The target is a WSC-domain-containing protein from the fungus Lentinus tigrinus.

Target sequence: MRFTPLTLIALALPVYVYSFDPPTLPFGWTTWYACVVDNPSRVIVDDVITQSSNNTPAACIEHCDAQLYLWAGVEYSNECHCGIGLQPLGPPPQAPVSECDLPCSGDPNLACGGSWRIQIYLCTGLPRCGA

Starting binder, a nanobody numbered sequentially from its first residue: QVQLQESGGGLVQAGGSLRLSCAASGTISSFNSVGWYRQAPGKEREFVATIYARDRTYYADSVKGRFTISRDNAKNTVYLQMNSLKPEDTAVYYCAVLKDLRTWDYYWGQGTQVTVSS

Predicted structure:
């Protein structure tokens, strides 16, 4: 009788980490909310929505900034949202960052929100963002 | 640290006008909103109007076209012009500054009474 030793090879399964690259934001702009729930009445006040095949956080911010908006948001891959403020009735419901999982139409390595999930940016850098 | 003082409340007949003032002290960030809220007896406090950066304004539906919010940055003061007043506008009016946009915490004034008689 020949005994063959059974070698147990423990295969370490790779931990798949699904993530997007962090965006580079234009000077004076910051990520205000990483991911929040949007709704038909909109989190951004006087929300101006532009659909773009080249949407990224930076491109959207530049578009909003050129129109003198201090608030920008990216949603649903291709939507750029610009506005004058946030709804004053209270903070928008925060969502897990994993729900802002649609790649930007302008760069698939970047996240551009999700279905009814918006990433929100604010101009905070003085003197550019001040009155 | 912002301290707020409302003034200009009083008794007025329906159809009349009042102008409320909110004098602010301390530092107000250019990104905080400054607004007016009101509370009638036995009711929850409700939003009236807010002014954002670059003098952009937002109003509750119940006051659109009748009320106007404005500010004078040199005086660090916000105004609420209330026209065509109705008995339903009777409340204590509060000035509020959104202290921190992350925490949604407000500085509140002491309030000023507005009473609209029929």
């Amino acid at each position: 009788m020949r005994f063959t030793p059974l070698t147990l090879i423990a295969l370490a399964l790779p931990v798949y980490v699904y993530s997007f690259d962090p965006p580079t934001l234009p000077f004076g702009w910051t990520t205000w909310y990483a991911c929040v729930v949007d709704n038909p009445s909109r989190v951004i006040v006087d929300d101006v929505i532009t659909q773009s095949s080249n949407n990224t956080p930076a491109a959207c911010i530049e578009h909003c900034d050129a129109q003198l908006y201090l608030w920008a948001g990216v949603e649903y891959s291709n939507e750029c949202h610009c506005g004058i403020g946030l709804q004053p009735l209270g903070p928008p419901p925060q969502a897990p960052v994993s729900e802002c999982d649609l790649p930007c139409s302008g760069d698939p390595n970047l996240a551009c929100g999700g279905s009814w999930r918006i990433q929100i940016y604010l101009c905070t850098g003085l003197p550019r963002c001040g009155a | 640290q912002v301290q707020l003082q409302e003034s200009g409340g009083g008794l007025v007949q329906a159809g009349g006008s009042l102008r409320l003032s909110c004098a602010a002290s301390g530092t107000i960030s250019s990104f905080n909103s400054v607004g007016w809220y009101r509370q009638a007896p036995g009711k929850e406090r409700e939003f009236v109007a807010t002014i954002y950066a670059r003098d952009r304004t937002y109003y509750a539906d119940s006051v659109k076209g009748r009320f106007t919010i404005s500010r004078d940055n040199a005086k660090n003061t916000v105004y609420l012009q209330m026209n065509s007043l109705k008995p339903e506008d009777t409340a204590v009016y509060y000035c509020a500054v959104l202290k921190d946009l992350r925490t949604w915490d407000y500085y509140w004034g002491q309030g000023t009474q507005v009473t609209v008689s029929s």

Every structure and every outcome here is computed by a predictive model; no assay has measured any of this binding.

Would the mutant with Y to F at position 52, in CDR2, bind the target less well than the working design, which is for now the starting binder?

Prediction: Yes, less well, so the working design stays as it is. Binder Y52 lies against target I84 and G85, and its side chain hydrogen-bonds to the backbone of L86. F keeps the ring but lacks the hydroxyl, so the loss of that bond is a likely reason. The mutant's own pose is too uncertain to confirm it.

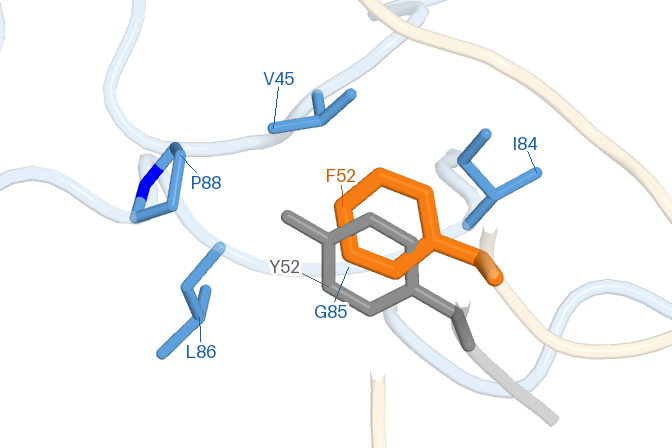
Y to F at position 52, with the old side chain in gray, the new one in orange and target residues V45, I84, G85, L86 and P88 in blue. Only one of the repeated predictions is pictured each time, with dashes for its possible hydrogen bonds; the discussion ignores those that don't recur across predictions.

Does Y to R at position 58, also in CDR2, make this binder a better binder?

Prediction: No, a far worse one, and the substitution is dropped. Y58 touches target V45 and P88 and hydrogen-bonds to Q87. R is long and charged and has no aromatic ring, which probably suits this spot poorly. The model cannot settle on a placement for the mutant, so no replacement contacts can be read.

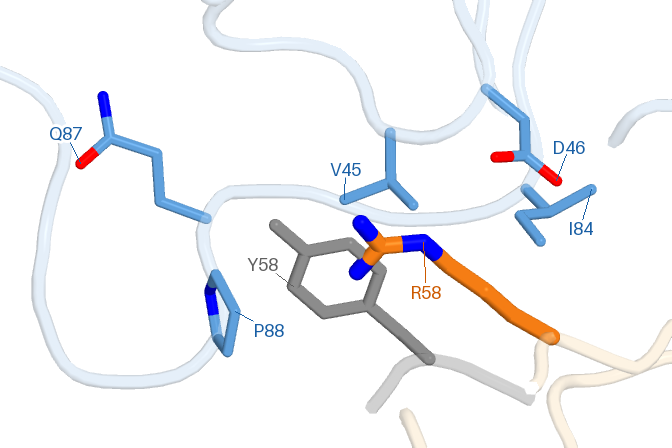
Y to R at position 58, shown with target residues V45, D46, I84, Q87 and P88.

Categorise Y to V at position 58: affinity-enhancing, affinity-reducing or affinity-neutral.

Prediction: Strongly affinity-reducing, and the working design keeps Y58. The contacts at stake are again those with target V45, P88 and Q87. V is greasy but small, with neither a ring nor a polar group, so it can probably replace little of what Y does. The mutant's pose is again unreliable.

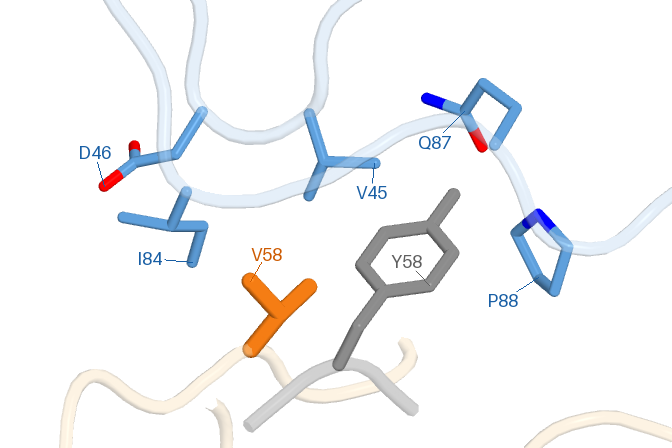
Y to V at position 58, shown with target residues V45, D46, I84, Q87 and P88.

Tighter or looser binding after R to Q at position 56 together with Y to W at position 58, both in CDR2?

Prediction: Neither, really; the pair ranks about level and is not carried forward. Q56 still rests on target I84, as R56 does. W58 keeps V45 and adds D46, but gives up P88 and Q87. Nearby, binder Y37 swaps a hydrogen bond to the backbone of P88 for contact with P88 and L89, while Y106 moves its bond from the backbone of P88 to that of L89. Gains and losses seem to balance, perhaps because W is still a broad aromatic ring.

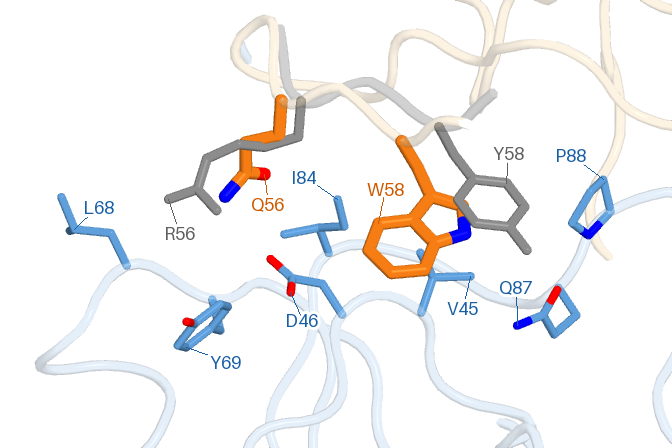
Y to W at position 58 and R to Q at position 56, shown with target residues V45, D46, L68, Y69, I84, Q87 and P88.

Does the mutant with S to I at position 33, in CDR1, and W to Q at position 104, in CDR3, enhance binding of the binder to the target?

Prediction: No, it reduces binding severely, and neither substitution is kept. Binder S33 has no steady contact with the target. W104 has many: it hydrogen-bonds to target Y33 and covers L86, P88, G90 and P91. Q is polar and has no ring, so it probably covers that greasy surface badly, though the pair cannot show how much each change costs.

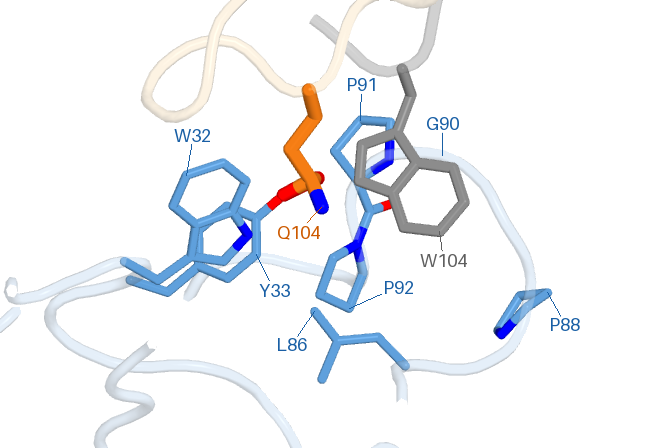
W to Q at position 104, shown with target residues W32, Y33, L86, P88, G90, P91 and P92.

Is R to V at position 54, in CDR2, with W to Q at position 104 likely to strengthen binding?

Prediction: No, it probably weakens it greatly, and the working design is unchanged. R54 hydrogen-bonds to the backbone of target L68 and touches L70; V has no side-chain group able to make such a bond. W104 loses its ring in the same mutant, so the damage cannot be divided between them.

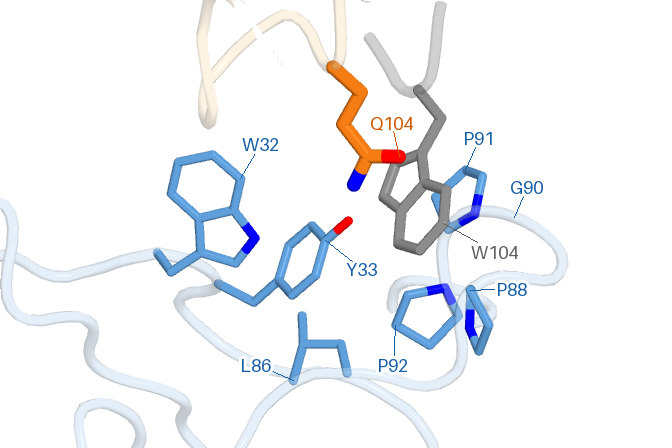
W to Q at position 104, here in the mutant that also carries R to V at position 54, shown with target residues W32, Y33, L86, P88, G90, P91 and P92.

Would the mutant with R to L at position 56 and W to T at position 104 bind the target less well than the working design?

Prediction: Yes, far less well, and both substitutions are discarded. R56 touches only target I84, whereas W104 reaches Y33, L86, P88, G90 and P91. T is much smaller than W and probably leaves most of that surface bare. The share owed to position 56 stays unknown.

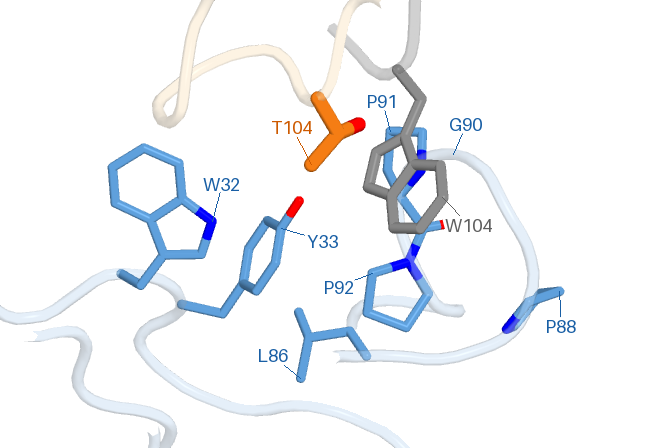
W to T at position 104, shown with target residues W32, Y33, L86, P88, G90, P91 and P92.

Does R to S at position 54 with Y to F at position 58 make this binder a better binder?

Prediction: No, a far worse one; R54 and Y58 both remain. S is too short to stand in fully for R54, which bonds to the backbone of target L68 and touches L70. F keeps a ring near V45 and P88 but cannot make the side-chain bond to Q87. Either loss could matter, and the pair does not separate them.

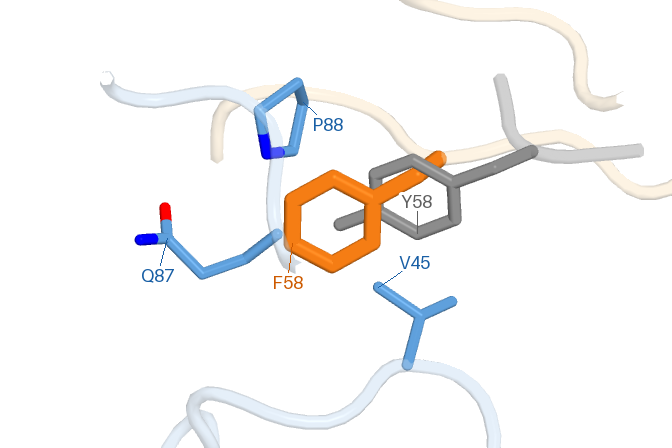
Y to F at position 58, shown with target residues V45, Q87 and P88.

Categorise R to M at position 56 with W to L at position 104: affinity-enhancing, affinity-reducing or affinity-neutral.

Prediction: Strongly affinity-reducing, so the working design stands. L is greasy, as W is, but it is smaller, has no ring and cannot hydrogen-bond to target Y33 through its side chain. Greasiness alone is probably not enough at position 104, though M at position 56 may contribute.

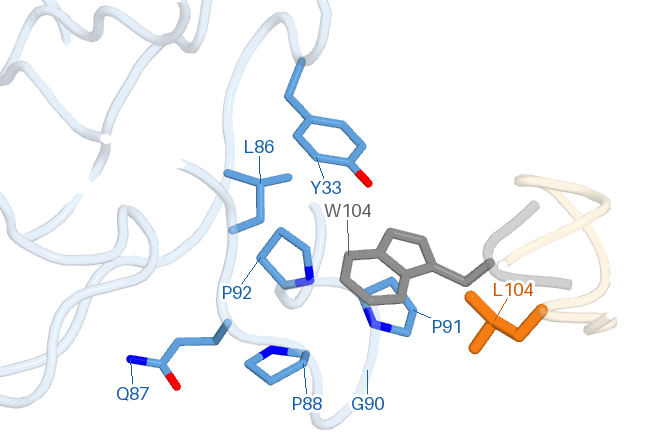
W to L at position 104, with the mutant laid onto the earlier design's pose, beside target residues Y33, L86, Q87, P88, G90, P91 and P92.

Tighter or looser binding after Y to A at position 52 and L to G at position 101, in CDR3?

Prediction: Much looser, and neither substitution is kept. A cannot make Y52's side-chain bond to the backbone of target L86, and it is small beside I84 and G85. G has no side chain to replace L101, which rests on W32 and W71. Both losses are plausible causes, and they come together.

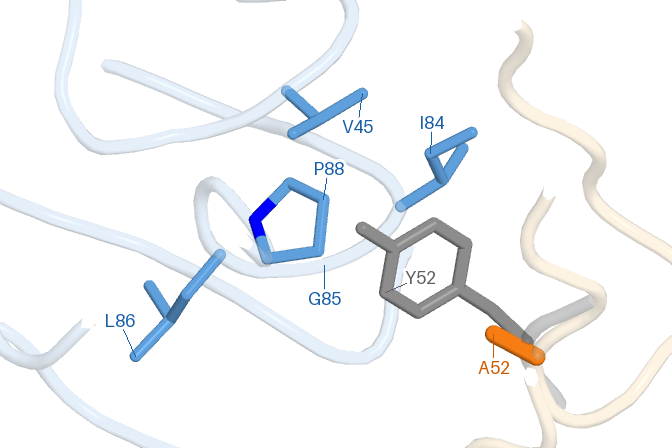
Y to A at position 52, with the mutant laid onto the earlier design's pose, beside target residues V45, I84, G85, L86 and P88.

Does the mutant with L to Y at position 101 enhance binding of the binder to the target?

Prediction: Yes, it enhances binding, and Y101 enters the working design. It still lies against target W32 and W71 and now reaches L86 too, while its own backbone keeps a hydrogen bond to Y33. The larger aromatic side chain probably suits this greasy patch better than L. Binder Y37 and Y106 also shift, both now touching L89, with Y106 bonding to the backbone of L89 instead of P88.

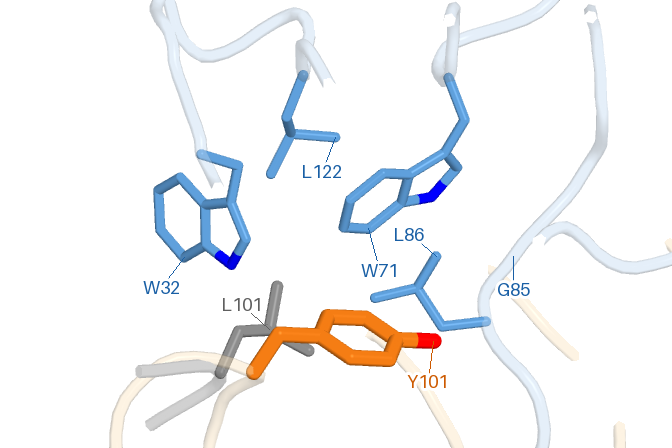
L to Y at position 101, shown with target residues W32, W71, G85, L86 and L122.

Is Y to L at position 101, the reverse change, with W to Q at position 104 likely to strengthen binding?

Prediction: No, it probably weakens it greatly, and Y101 and W104 both stay. L was present at position 101 in the earlier working design, which had a confident pose, so losing W104 is the likelier main cause. That remains an inference, since the two change together. W104 now touches target P92 as well as its earlier partners.

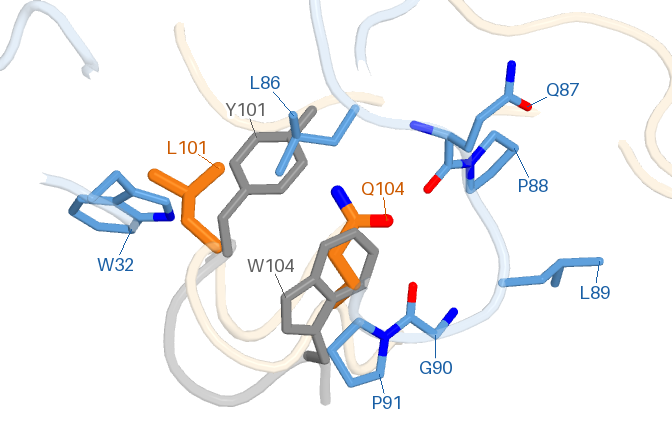
W to Q at position 104 and Y to L at position 101, shown with target residues W32, L86, Q87, P88, L89, G90 and P91.

Would the mutant with F to L at position 31 and S to T at position 33, both in CDR1, bind the target less well than the working design?

Prediction: No, it would bind better, and both substitutions are carried forward. In the working design neither F31 nor S33 holds a steady contact. L31 now rests on target G130, while T33 still touches nothing steadily. The new contact may help, but the pair does not show which change matters.

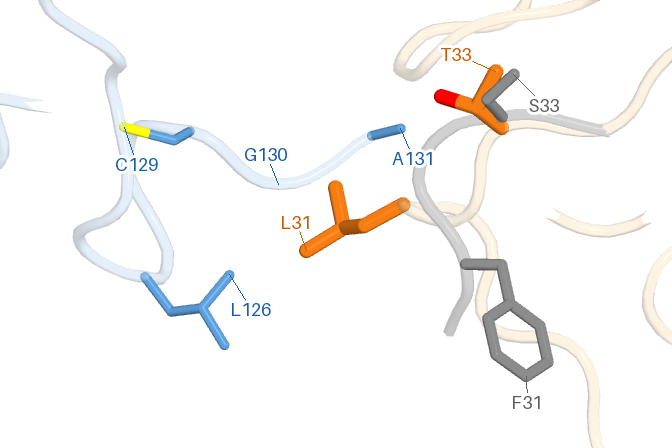
F to L at position 31 and S to T at position 33, with the old binder laid onto the new pose, beside target residues L126, C129, G130 and A131.

Does Y to H at position 58 with R to I at position 102, in CDR3, make this binder a better binder?

Prediction: Yes, it does, and both substitutions join the working design. H58 keeps target V45, gives up Q87 and P88, and gains a hydrogen bond to D46. I102 stays against W32, where R102 was. A polar ring beside an acidic residue is a plausible benefit, as is a greasy side chain against W32, but the two are not tested apart.

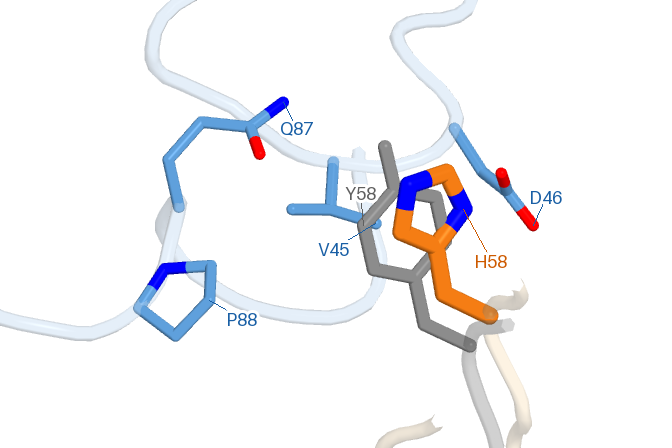
Y to H at position 58, shown with target residues V45, D46, Q87 and P88.

Categorise Y to N at position 106, in CDR3: affinity-enhancing, affinity-reducing or affinity-neutral.

Prediction: Affinity-neutral, so Y106 is kept. N106 loses contact with target L89 but still hydrogen-bonds to the target's backbone, at P88 rather than L89. Keeping a polar side chain there may be why little changes. Small exchanges elsewhere include a lost backbone bond from binder Y101 to target Y33 and a new contact between binder L98 and P88.

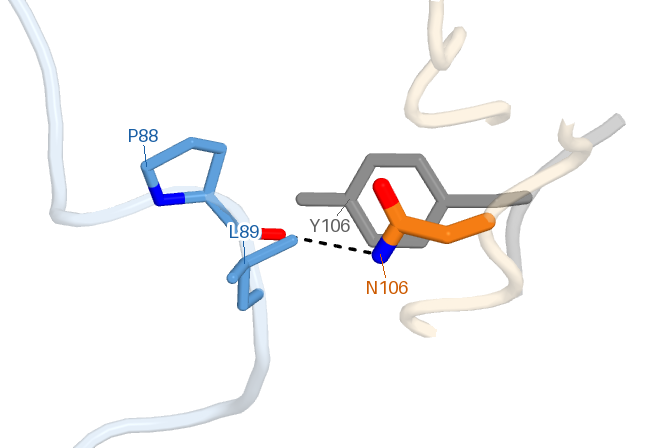
Y to N at position 106, shown with target residues P88 and L89.

Tighter or looser binding after Y to L at position 52 and I to V at position 102?

Prediction: Much looser, and the working design keeps Y52 and I102. Y52 now touches target V45, I84 and G85 and still bonds to the backbone of L86. L can make no such side-chain bond. V is only slightly smaller than I against W32, so position 52 looks the more likely culprit, but the pair leaves this open.

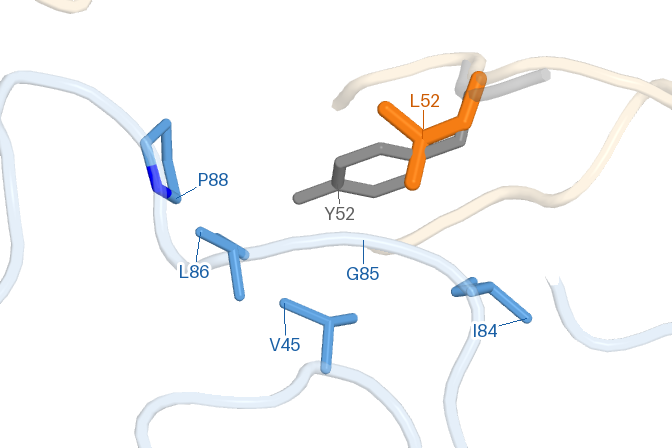
Y to L at position 52, with the mutant laid onto the earlier design's pose, beside target residues V45, I84, G85, L86 and P88.

Does the mutant with W to M at position 104 enhance binding of the binder to the target?

Prediction: No, it reduces binding severely, and W104 stays. Here the substitution stands alone, so the loss belongs to this position. M is greasy and flexible but has no ring, and it probably cannot replace W104's bond to target Y33 or its cover over L86, P88, G90 and P91.

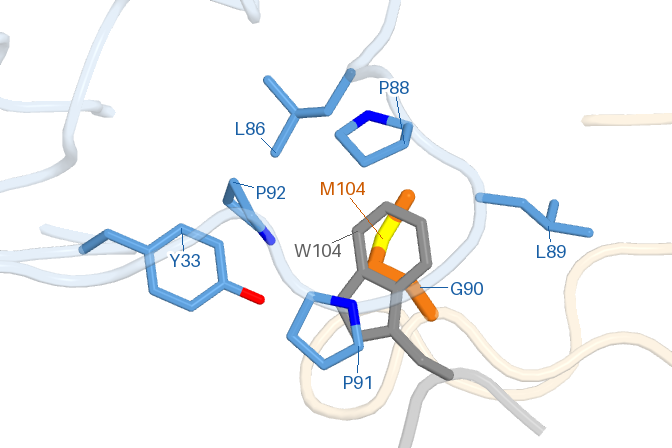
W to M at position 104, shown with target residues Y33, L86, P88, L89, G90, P91 and P92.

The best design overall is therefore the working design with L31, T33, H58, Y101 and I102, predicted to bind far better than the starting binder.

Final binder sequence: QVQLQESGGGLVQAGGSLRLSCAASGTISSLNTVGWYRQAPGKEREFVATIYARDRTHYADSVKGRFTISRDNAKNTVYLQMNSLKPEDTAVYYCAVLKDYITWDYYWGQGTQVTVSS

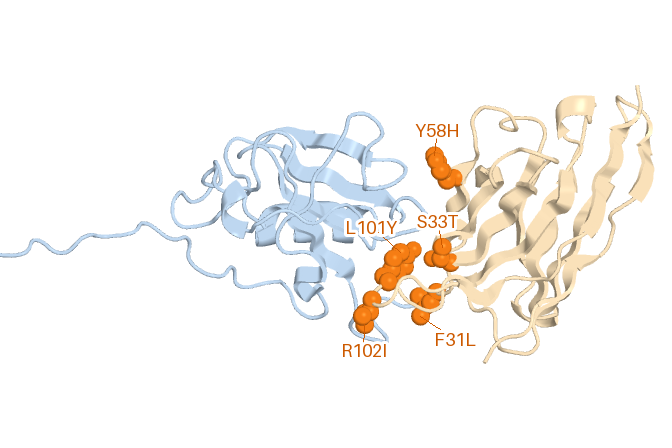
The whole final complex, with the target in pale blue, the binder in pale orange and the side chains that differ from the start as orange spheres.

What does this target want from a binder?

Prediction: Above all, a broad aromatic side chain over its L86, P88, G90 and P91 surface. The predictions favor keeping W at position 104: M alone is far worse, and Q, T and L all fail in pairs. Position 52 favors Y, whose ring and hydroxyl both seem useful; F alone is worse, while A and L are far worse in company. At position 101, Y is favored over L against target W32, W71 and L86.

Position 58 seems to want a ring that also carries a polar group. H appears in the best design and W holds level, each alongside another change, while R and V alone are far worse. F also fails there, but together with the loss of R54. That R, bonded to the target's backbone, looks worth keeping, though it was never tested alone.

Other positions are less certain. I at position 102 and L at position 31 accompany gains, but only in pairs. Position 106 tolerates N, and position 56 tolerates Q alongside W58. The main things to avoid are shrinking the aromatic side chains at the center of the interface and trading Y52's hydroxyl for a purely greasy group.